Biochemist: The target is a fatty acid desaturase domain-containing protein from a marine sediment metagenome.

Target sequence: MSRRIYRADIGAMRPLHPAWGLWFTDLVGLNISLFSGFVLMRSDSYKRVTNGPHGPWDSTIWHEGQHHRQKKADGLVRFAFRYWFSRKWRARYEREAYEVTLAWLICHEDGHGKDGAGEAWARHIVKSMSSWKYAWMMSRYEATEWAFSLLGDLLRNWPKITWENGPDPDDA

Starting minibinder: MSERERRERLKEEILDKLLEAMDRLVDRLSPKDPETIEAIVYLVRVLQVGRATRDVKVFEEEADAFFRFVEDILRRR

Modelled complex:
């Protein structure tokens, strides 16, 4: 049985109010991971982080926490170059981050308990990943195959998923 | 319209129908129900066939089998 451990250094994440980017994040519908754990957030995501049921542990922070870990592991310059100039690497980085998003939603926001909720979130992720927002890094077909394979595994295994907040063990 | 574009459009139409069938199933079943997980796995295998084939008829036949599987589950519920 696969043992899934999801990690983020929540304490290193620095959510920024959308005003810092003149609400550009609301215009494009995306949170934007910056250097040093800063995240330029959409208004709705920022409200969830400051006033929502999970606070700083909101799924959007776990998602952007993966990009923070990717930047630390690969280096900021290499990450940025791969992300901007390689469809393959952009898709890989975003699959890693969206996997954590879907897992969080299934574990902590009723994705395992409500009829169709997990499926609906998987479809939303597919729509995002196959859209203009990510320069069509995956076809809708490719994203569907990936997301539903992941959904099936998560629905089977969600009680055994471990969530770890803290610095990467290799950094300590 | 190129032949490649026509095949892709037809596959997108089949994908839409597959997802509609999945939606109907998950509206009626619990996520922990063995049949829900079985249906998700089956859907992924149908999509793998659709990705591998250039013959849309083969994909349609696999999708039709999936539709019968879903209807059989729903009839029992």
């Amino acid at each position: 049985m696969s043992r899934r451990i999801y990690r983020a250094d929540i304490g290193a994440m620095r959510p920024l109010h959308p005003a810092w980017g003149l609400w550009f994040t609301d215009l494009v519908g995306l949170n934007i991971s910056l250097f040093s754990g800063f995240v330029l957030m959409r208004s709705d995501s920022y409200k969830r982080v400051t006033n929502g049921p999970h606070g700083p542990w909101d799924s959007t922070i776990w998602h952007e926490g993966q990009h923070h870990r990717q930047k630390k592991a690969d280096g900021l310059v290499r990450f940025a170059f791969r992300y901007w100039f390689s469809r393959k690497w952009r898709a890989r980085y975003e699959r890693e981050a969206y996997e954590v998003t879907l897992a969080w939603l299934i574990c902590h926001e009723d994705g395992h308990g409500k009829d169709g909720a997990g499926e609906a979130w998987a479809r939303h992720i597919v729509k995002s990943m196959s859209s203009w927002k990510y320069a069509w890094m995956m076809s809708r077909y490719e994203a569907t195959e990936w997301a539903f394979s992941l959904l099936g595994d998560l629905l089977r295994n969600w009680p055994k998923i471990t969530w770890e907040n803290g610095p990467d063990p290799d950094d300590a | 319209m190129s032949e490649r574009e026509r095949r892709e459009r037809l596959k997108e139409e089949i994908l839409d129908k597959l997802l509609e069938a999945m939606d109907r199933l998950v509206d009626r079943l619990s996520p922990k129900d063995p049949e829900t997980i079985e249906a998700i796995v089956y859907l992924v295998r149908v999509l793998q066939v659709g990705r591998a084939t250039r013959d849309v008829k083969v994909f349609e036949e696999e999708a039709d089998a999936f539709f019968r599987f879903v209807e059989d589950i729903l009839r029992r519920r």

All structures and all changes in binding here are computed rather than measured.

The first design is L19Y+V46L. Binder Leu19, in helix 1, rests against target Arg123 and Phe148, while Val46, in helix 2, grazes target Tyr141. What is predicted for complex formation?

Structural biologist: It is predicted to be strongly disfavoured relative to the starting design, our reference. No reliable binding arrangement emerges. Tyrosine may crowd the space beside Phe148, but either replacement could be responsible.

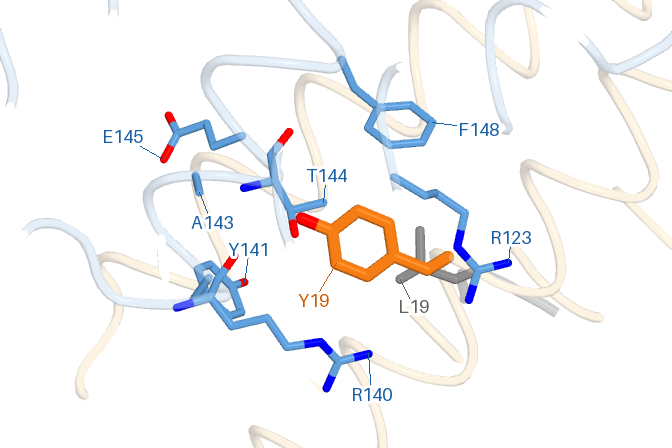
L19Y overlaid on the reference pose near target Arg123 and Phe148, with the old side chain gray, the new one orange and target residues blue. Dashes in these pictures mark polar contacts in a single prediction; some don't hold up in repeat predictions, and the text doesn't count them.

Biochemist: Binder Met22, in helix 1, brushes target Phe148, and loop residue Pro31 lies against target His112 and Lys114. Does M22F+P31L strengthen or weaken binding?

Structural biologist: It is predicted to weaken it greatly. The binder cannot be placed with confidence, so contacts offer no explanation.

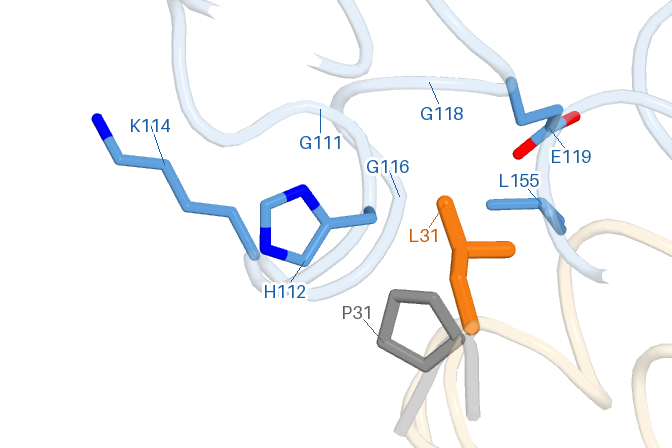
P31L beside target His112, Lys114 and Leu155.

Biochemist: Binder Leu47 and Arg51, in helix 2, both make backbone hydrogen bonds with target Tyr141, and Leu47 nestles against that residue and Thr144. Does L47I+R51H weaken the interaction?

Structural biologist: Yes, the predicted interaction weakens, and its geometry is uncertain. Isoleucine branches closer to the backbone and histidine has less reach than arginine, so either might spoil the fit.

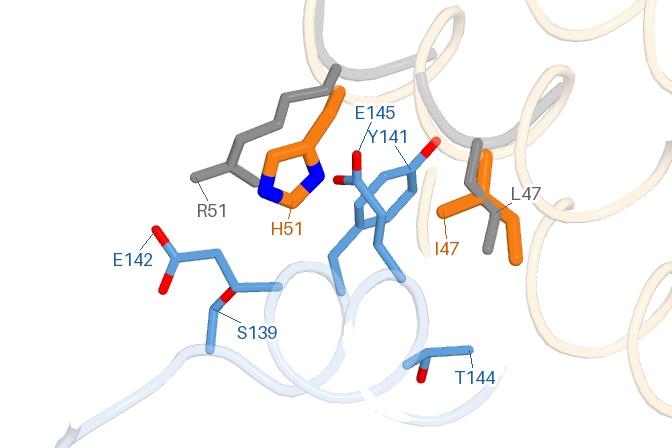
L47I+R51H overlaid on the reference pose near target Tyr141, Thr144 and Glu145.

Biochemist: Binder Gln48, in helix 2, leans on target Glu145. How does Q48R affect complex formation?

Structural biologist: It is predicted to be strongly favoured, and this becomes the reference. Arg48 keeps the contact and adds a salt bridge to Glu145. Giving that carboxylate a positive partner in place of a neutral amide probably explains the gain.

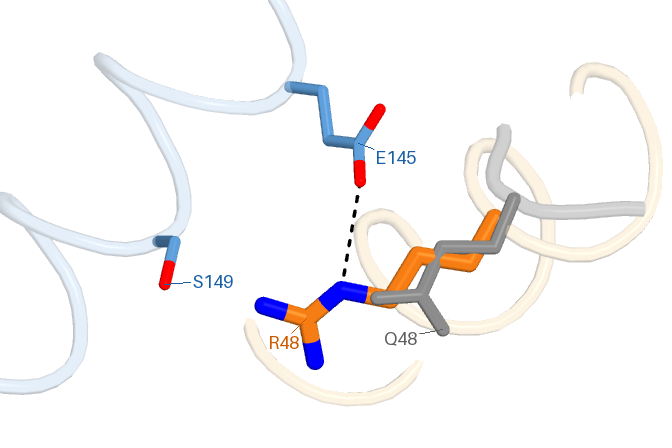
Q48R with target Glu145 and Ser149.

Biochemist: Binder Leu19 now touches target Phe148, and Leu47 touches target Tyr141, Thr144 and Glu145. Is L19N+L47Y expected to strengthen or weaken binding?

Structural biologist: It is expected to weaken it sharply, with no dependable pose. Asparagine may sacrifice hydrophobic contact, and tyrosine may be too bulky.

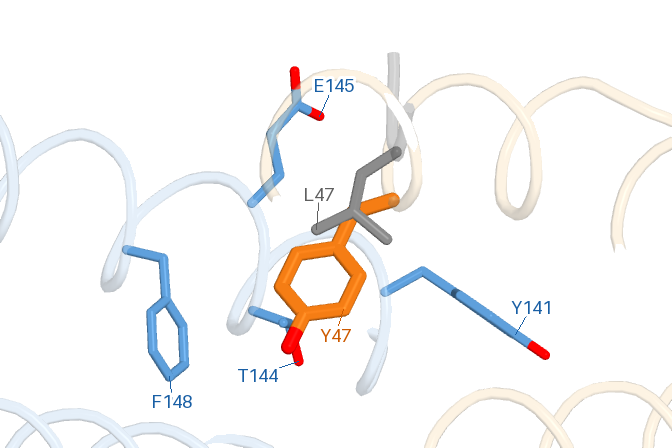
L47Y among target Tyr141, Thr144, Glu145 and Phe148.

Biochemist: L47K+F59W changes the same Leu47 along with Phe59, in helix 3, which also meets target Tyr141. Does it weaken the interaction?

Structural biologist: Yes, severely, in the prediction, and the binder's position is unresolved. A partly buried lysine charge or an oversized tryptophan could disrupt the nonpolar cluster around Tyr141.

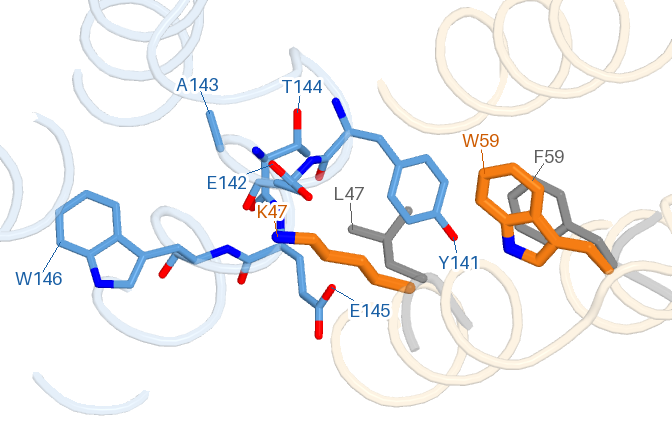
L47K+F59W overlaid on the reference pose near target Tyr141, Thr144 and Glu145.

Biochemist: S30M+L47F alters Leu47 and the binder's loop residue Ser30, which only skims target Asp115. What happens to complex formation?

Structural biologist: It is predicted to be heavily disfavoured, without a trustworthy arrangement. Hydrophobicity alone may not suffice at position 47, although Met30 could also be at fault.

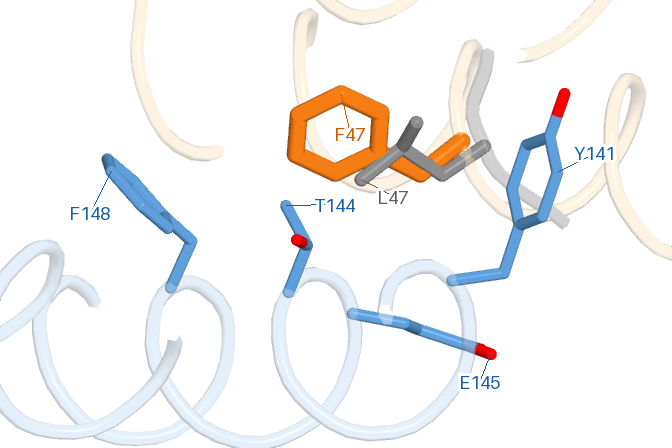
L47F with target Tyr141, Thr144, Glu145 and Phe148.

Biochemist: In binder helix 1, Glu12 forms a salt bridge with target Arg140, and Met22 lightly contacts target Phe148. Does E12D+M22R make binding stronger or weaker?

Structural biologist: Predicted binding is far weaker, and no clear pose appears. The shorter aspartate might miss Arg140, while arginine might sit poorly near the Phe148 ring.

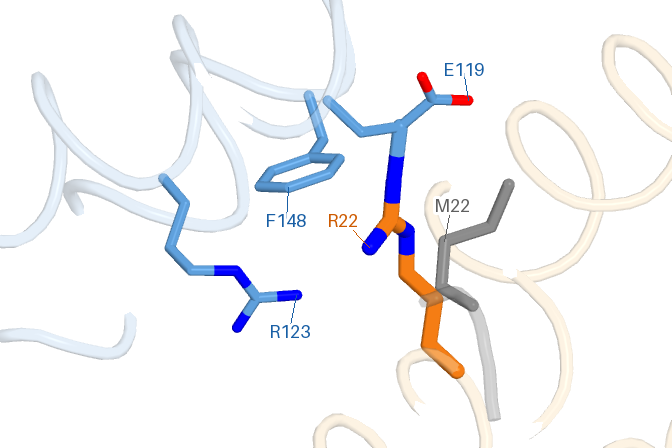
M22R near target Glu119, Arg123 and Phe148.

Biochemist: On that same helix, Leu15 contacts target Arg140, Tyr141 and Thr144. Binder Asp23 pairs with target Arg123, close to the like-charged Glu119. Does L15V+D23E weaken the interaction?

Structural biologist: Yes, the modelled interaction is much weaker, and the placement is unreliable. Both replacements conserve chemistry but change length, so reach may matter at one or both sites.

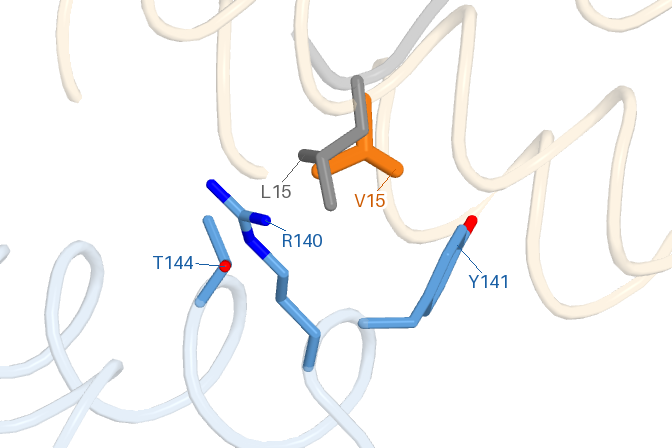
L15V beside target Arg140, Tyr141 and Thr144.

Biochemist: M22H+I37Q replaces Met22, at the fringe of target Phe148, and Ile37, in helix 2, which sits against target Leu155 and Arg156. What is the outlook for complex formation?

Structural biologist: It is predicted to be disfavoured. His22 reaches target Glu119, but Gln37 hardly meets Leu155 and Arg156, and binder Ile40 loses Phe148. The lost hydrophobic packing plausibly outweighs gains elsewhere, including a salt bridge from binder Arg51 to target Glu142.

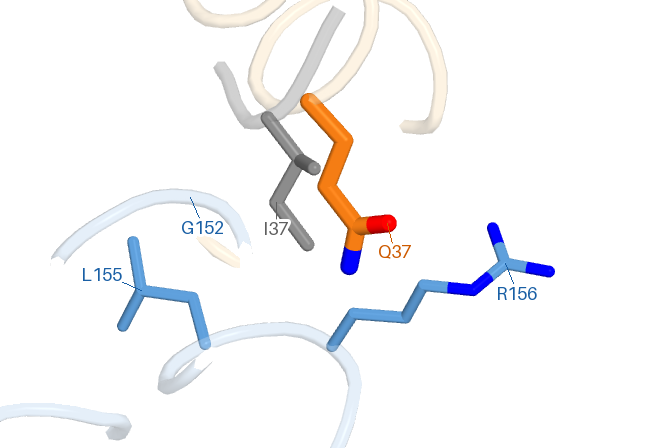
I37Q with target Gly152, Leu155 and Arg156.

Biochemist: Binder Pro31 currently lies against target Asp115 and Leu155, while Asp33, in helix 2, has no lasting target contact. Does P31L+D33L strengthen or weaken binding?

Structural biologist: It is predicted to strengthen it, so both replacements join Arg48 in the reference. Leu31 finds no consistent partner, but Leu33 settles against Leu155, and binder Leu19 regains target Arg123. Covering Leu155 with another leucine may help, though the two effects are not separated.

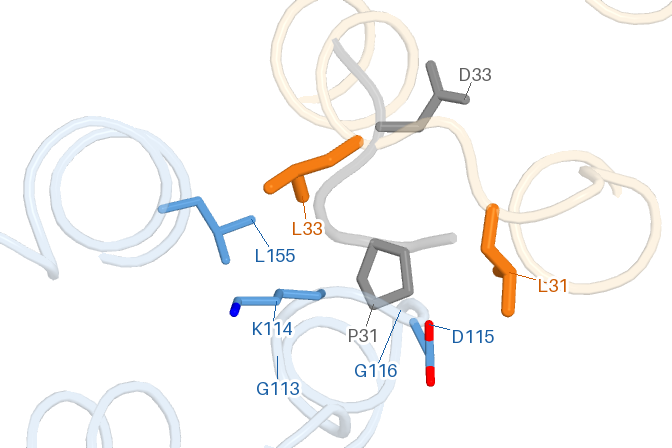
P31L+D33L near target Asp115 and Leu155, with the old binder overlaid on the new pose.

Biochemist: L33D+I40V removes that Leu33 and shortens Ile40, in helix 2, which contacts target Phe148 and Leu151. Does it weaken the interaction?

Structural biologist: No, the predicted interaction is essentially unaffected, and the reference stays. Val40 keeps both contacts. Asp33 disengages, but binder Leu31 now meets target Gly118 and Leu155. That possible compensation suggests either leucine can cover Leu155.

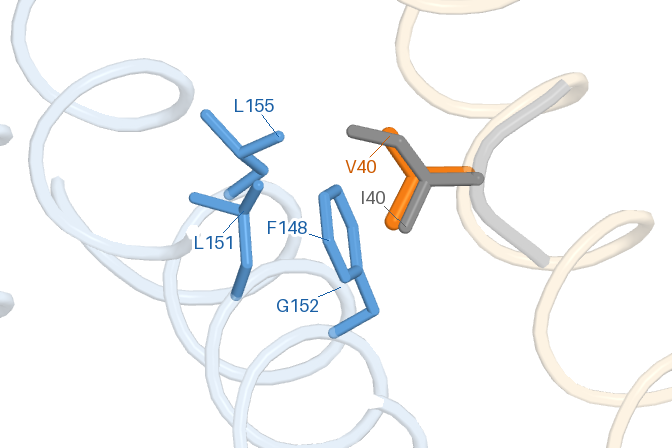
I40V beside target Phe148 and Leu151.

Biochemist: Binder Leu33 touches target Leu155, and Leu43, also in helix 2, touches target Phe148. How does L33Y+L43H affect complex formation?

Structural biologist: It is predicted to be strongly disfavoured, with no credible pose. Polar histidine may be a poor substitute against Phe148, though the larger Tyr33 could contribute.

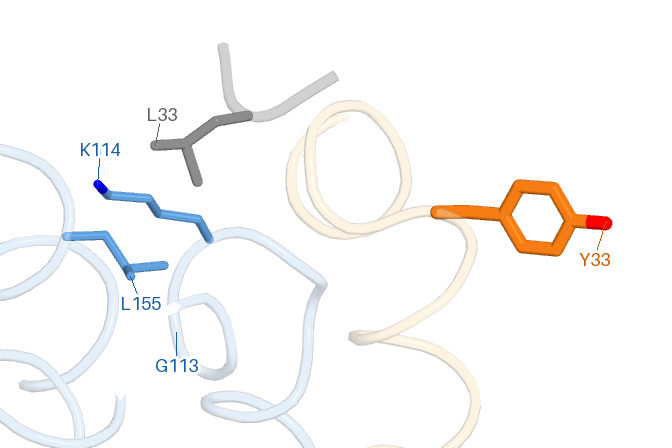
L33Y overlaid on the reference pose near target Gly113, Lys114 and Leu155.

Biochemist: Binder Asp23 bridges to target Arg123, and Ile40 rests on target Phe148 and Leu151. Does D23Q+I40A strengthen or weaken binding?

Structural biologist: It is predicted to weaken it greatly. Gln23 only grazes target Glu119 and Arg123, Ala40 loses steady contact, and binder Leu47 loses its hydrogen bond with target Tyr141. Alanine is probably too small where valine suffices, and the missing salt bridge may add to the cost.

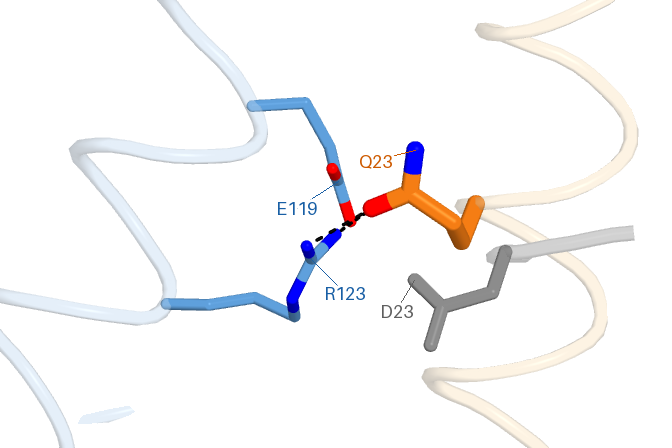
D23Q with target Glu119 and Arg123.

Biochemist: L47W alone replaces the binder leucine next to target Tyr141, Thr144 and Glu145. Does it weaken the interaction?

Structural biologist: Yes, the computed interaction weakens drastically, leaving the pose uncertain. Here position 47 alone is responsible. Since designs with isoleucine, lysine, phenylalanine or tyrosine there also lose, the site seems to require leucine's shape.

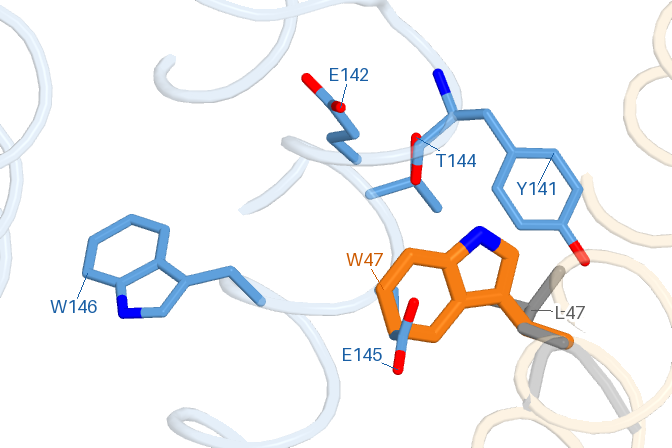
L47W overlaid on the reference pose near target Tyr141, Thr144 and Glu145.

Biochemist: Binder Ile40 meets target Phe148 and Leu151, and Phe59 meets target Tyr141. What does I40R+F59M do to complex formation?

Structural biologist: It is predicted to be heavily disfavoured. Both positions keep their partners, and Arg40 even adds a salt bridge to target Glu119, so the contacts do not readily explain it. Burying a charge in a hydrophobic patch may cost more than the bridge returns, or methionine may replace the aromatic ring poorly.

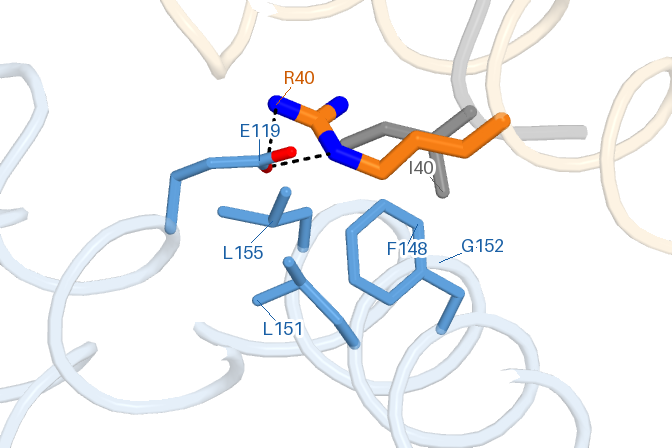
I40R among target Glu119, Phe148 and Leu151.

Biochemist: Binder Leu19 lies against target Arg123 and Phe148, with a backbone hydrogen bond to the arginine. Is L19F expected to strengthen or weaken binding?

Structural biologist: It is expected to weaken it sharply, and no convincing arrangement remains. Alongside the losing tyrosine and asparagine designs, this suggests a need for a medium-sized aliphatic side chain.

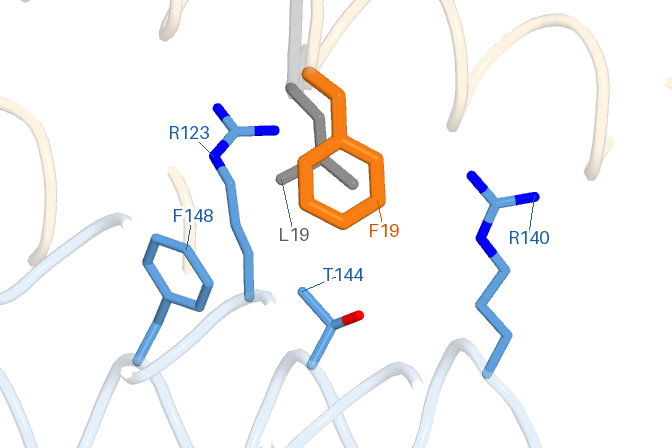
L19F near target Arg123, Thr144 and Phe148.

Biochemist: Binder Glu12 has its salt bridge to target Arg140, while loop residue Arg54 has no regular target partner. Does E12Y+R54D weaken the interaction?

Structural biologist: No, the predicted interaction tightens, making this the reference. Tyr12 lies against target Arg140 and Tyr141 and hydrogen-bonds to the Tyr141 backbone. Binder Lys11 and Leu19 gain contacts with target Tyr141 and Thr144, respectively. The added packing plausibly outweighs the lost salt bridge, although Asp54, still without a steady contact, could help indirectly.

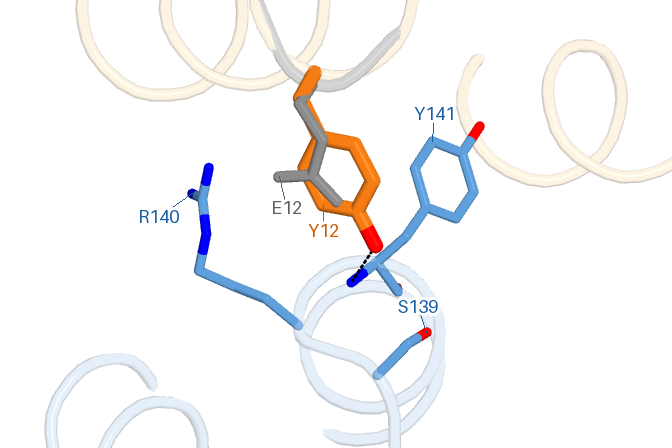
E12Y with target Ser139, Arg140 and Tyr141.

Biochemist: Which design is best overall?

Structural biologist: That last one, carrying E12Y+P31L+D33L+Q48R+R54D. It is predicted to bind far better than the start, with a confidently modelled interface.

Final sequence: MSERERRERLKYEILDKLLEAMDRLVDRLSLKLPETIEAIVYLVRVLRVGRATDDVKVFEEEADAFFRFVEDILRRR

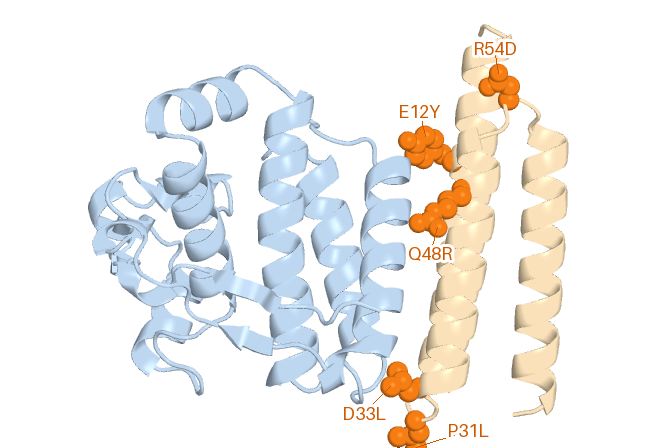
The whole final complex, with the target pale blue, the binder pale orange and side chains that differ from the start as orange spheres.

Biochemist: What does this target want from a binder?

Structural biologist: The predictions favour closely fitted nonpolar side chains along target Tyr141, Thr144, Phe148, Leu151 and Leu155. Binder Leu15, Leu47 and Phe59 surround Tyr141, while Leu19, Ile40, Leu43 and Val44 cover Phe148, with valine apparently tolerated at 40. Binder Ile37 and a leucine at 33 or 31 cover Leu155.

Around that core, they favour arginine at 48 opposite target Glu145, the clearest single gain, and probably tyrosine at 12 beside target Arg140, which keeps a salt bridge to binder Asp16.

They argue most directly against aromatic bulk at 19 and 47. Less certainly, because those replacements come in pairs, they discourage polar or charged residues in the hydrophobic core, and shrinking position 15 to valine or 40 to alanine.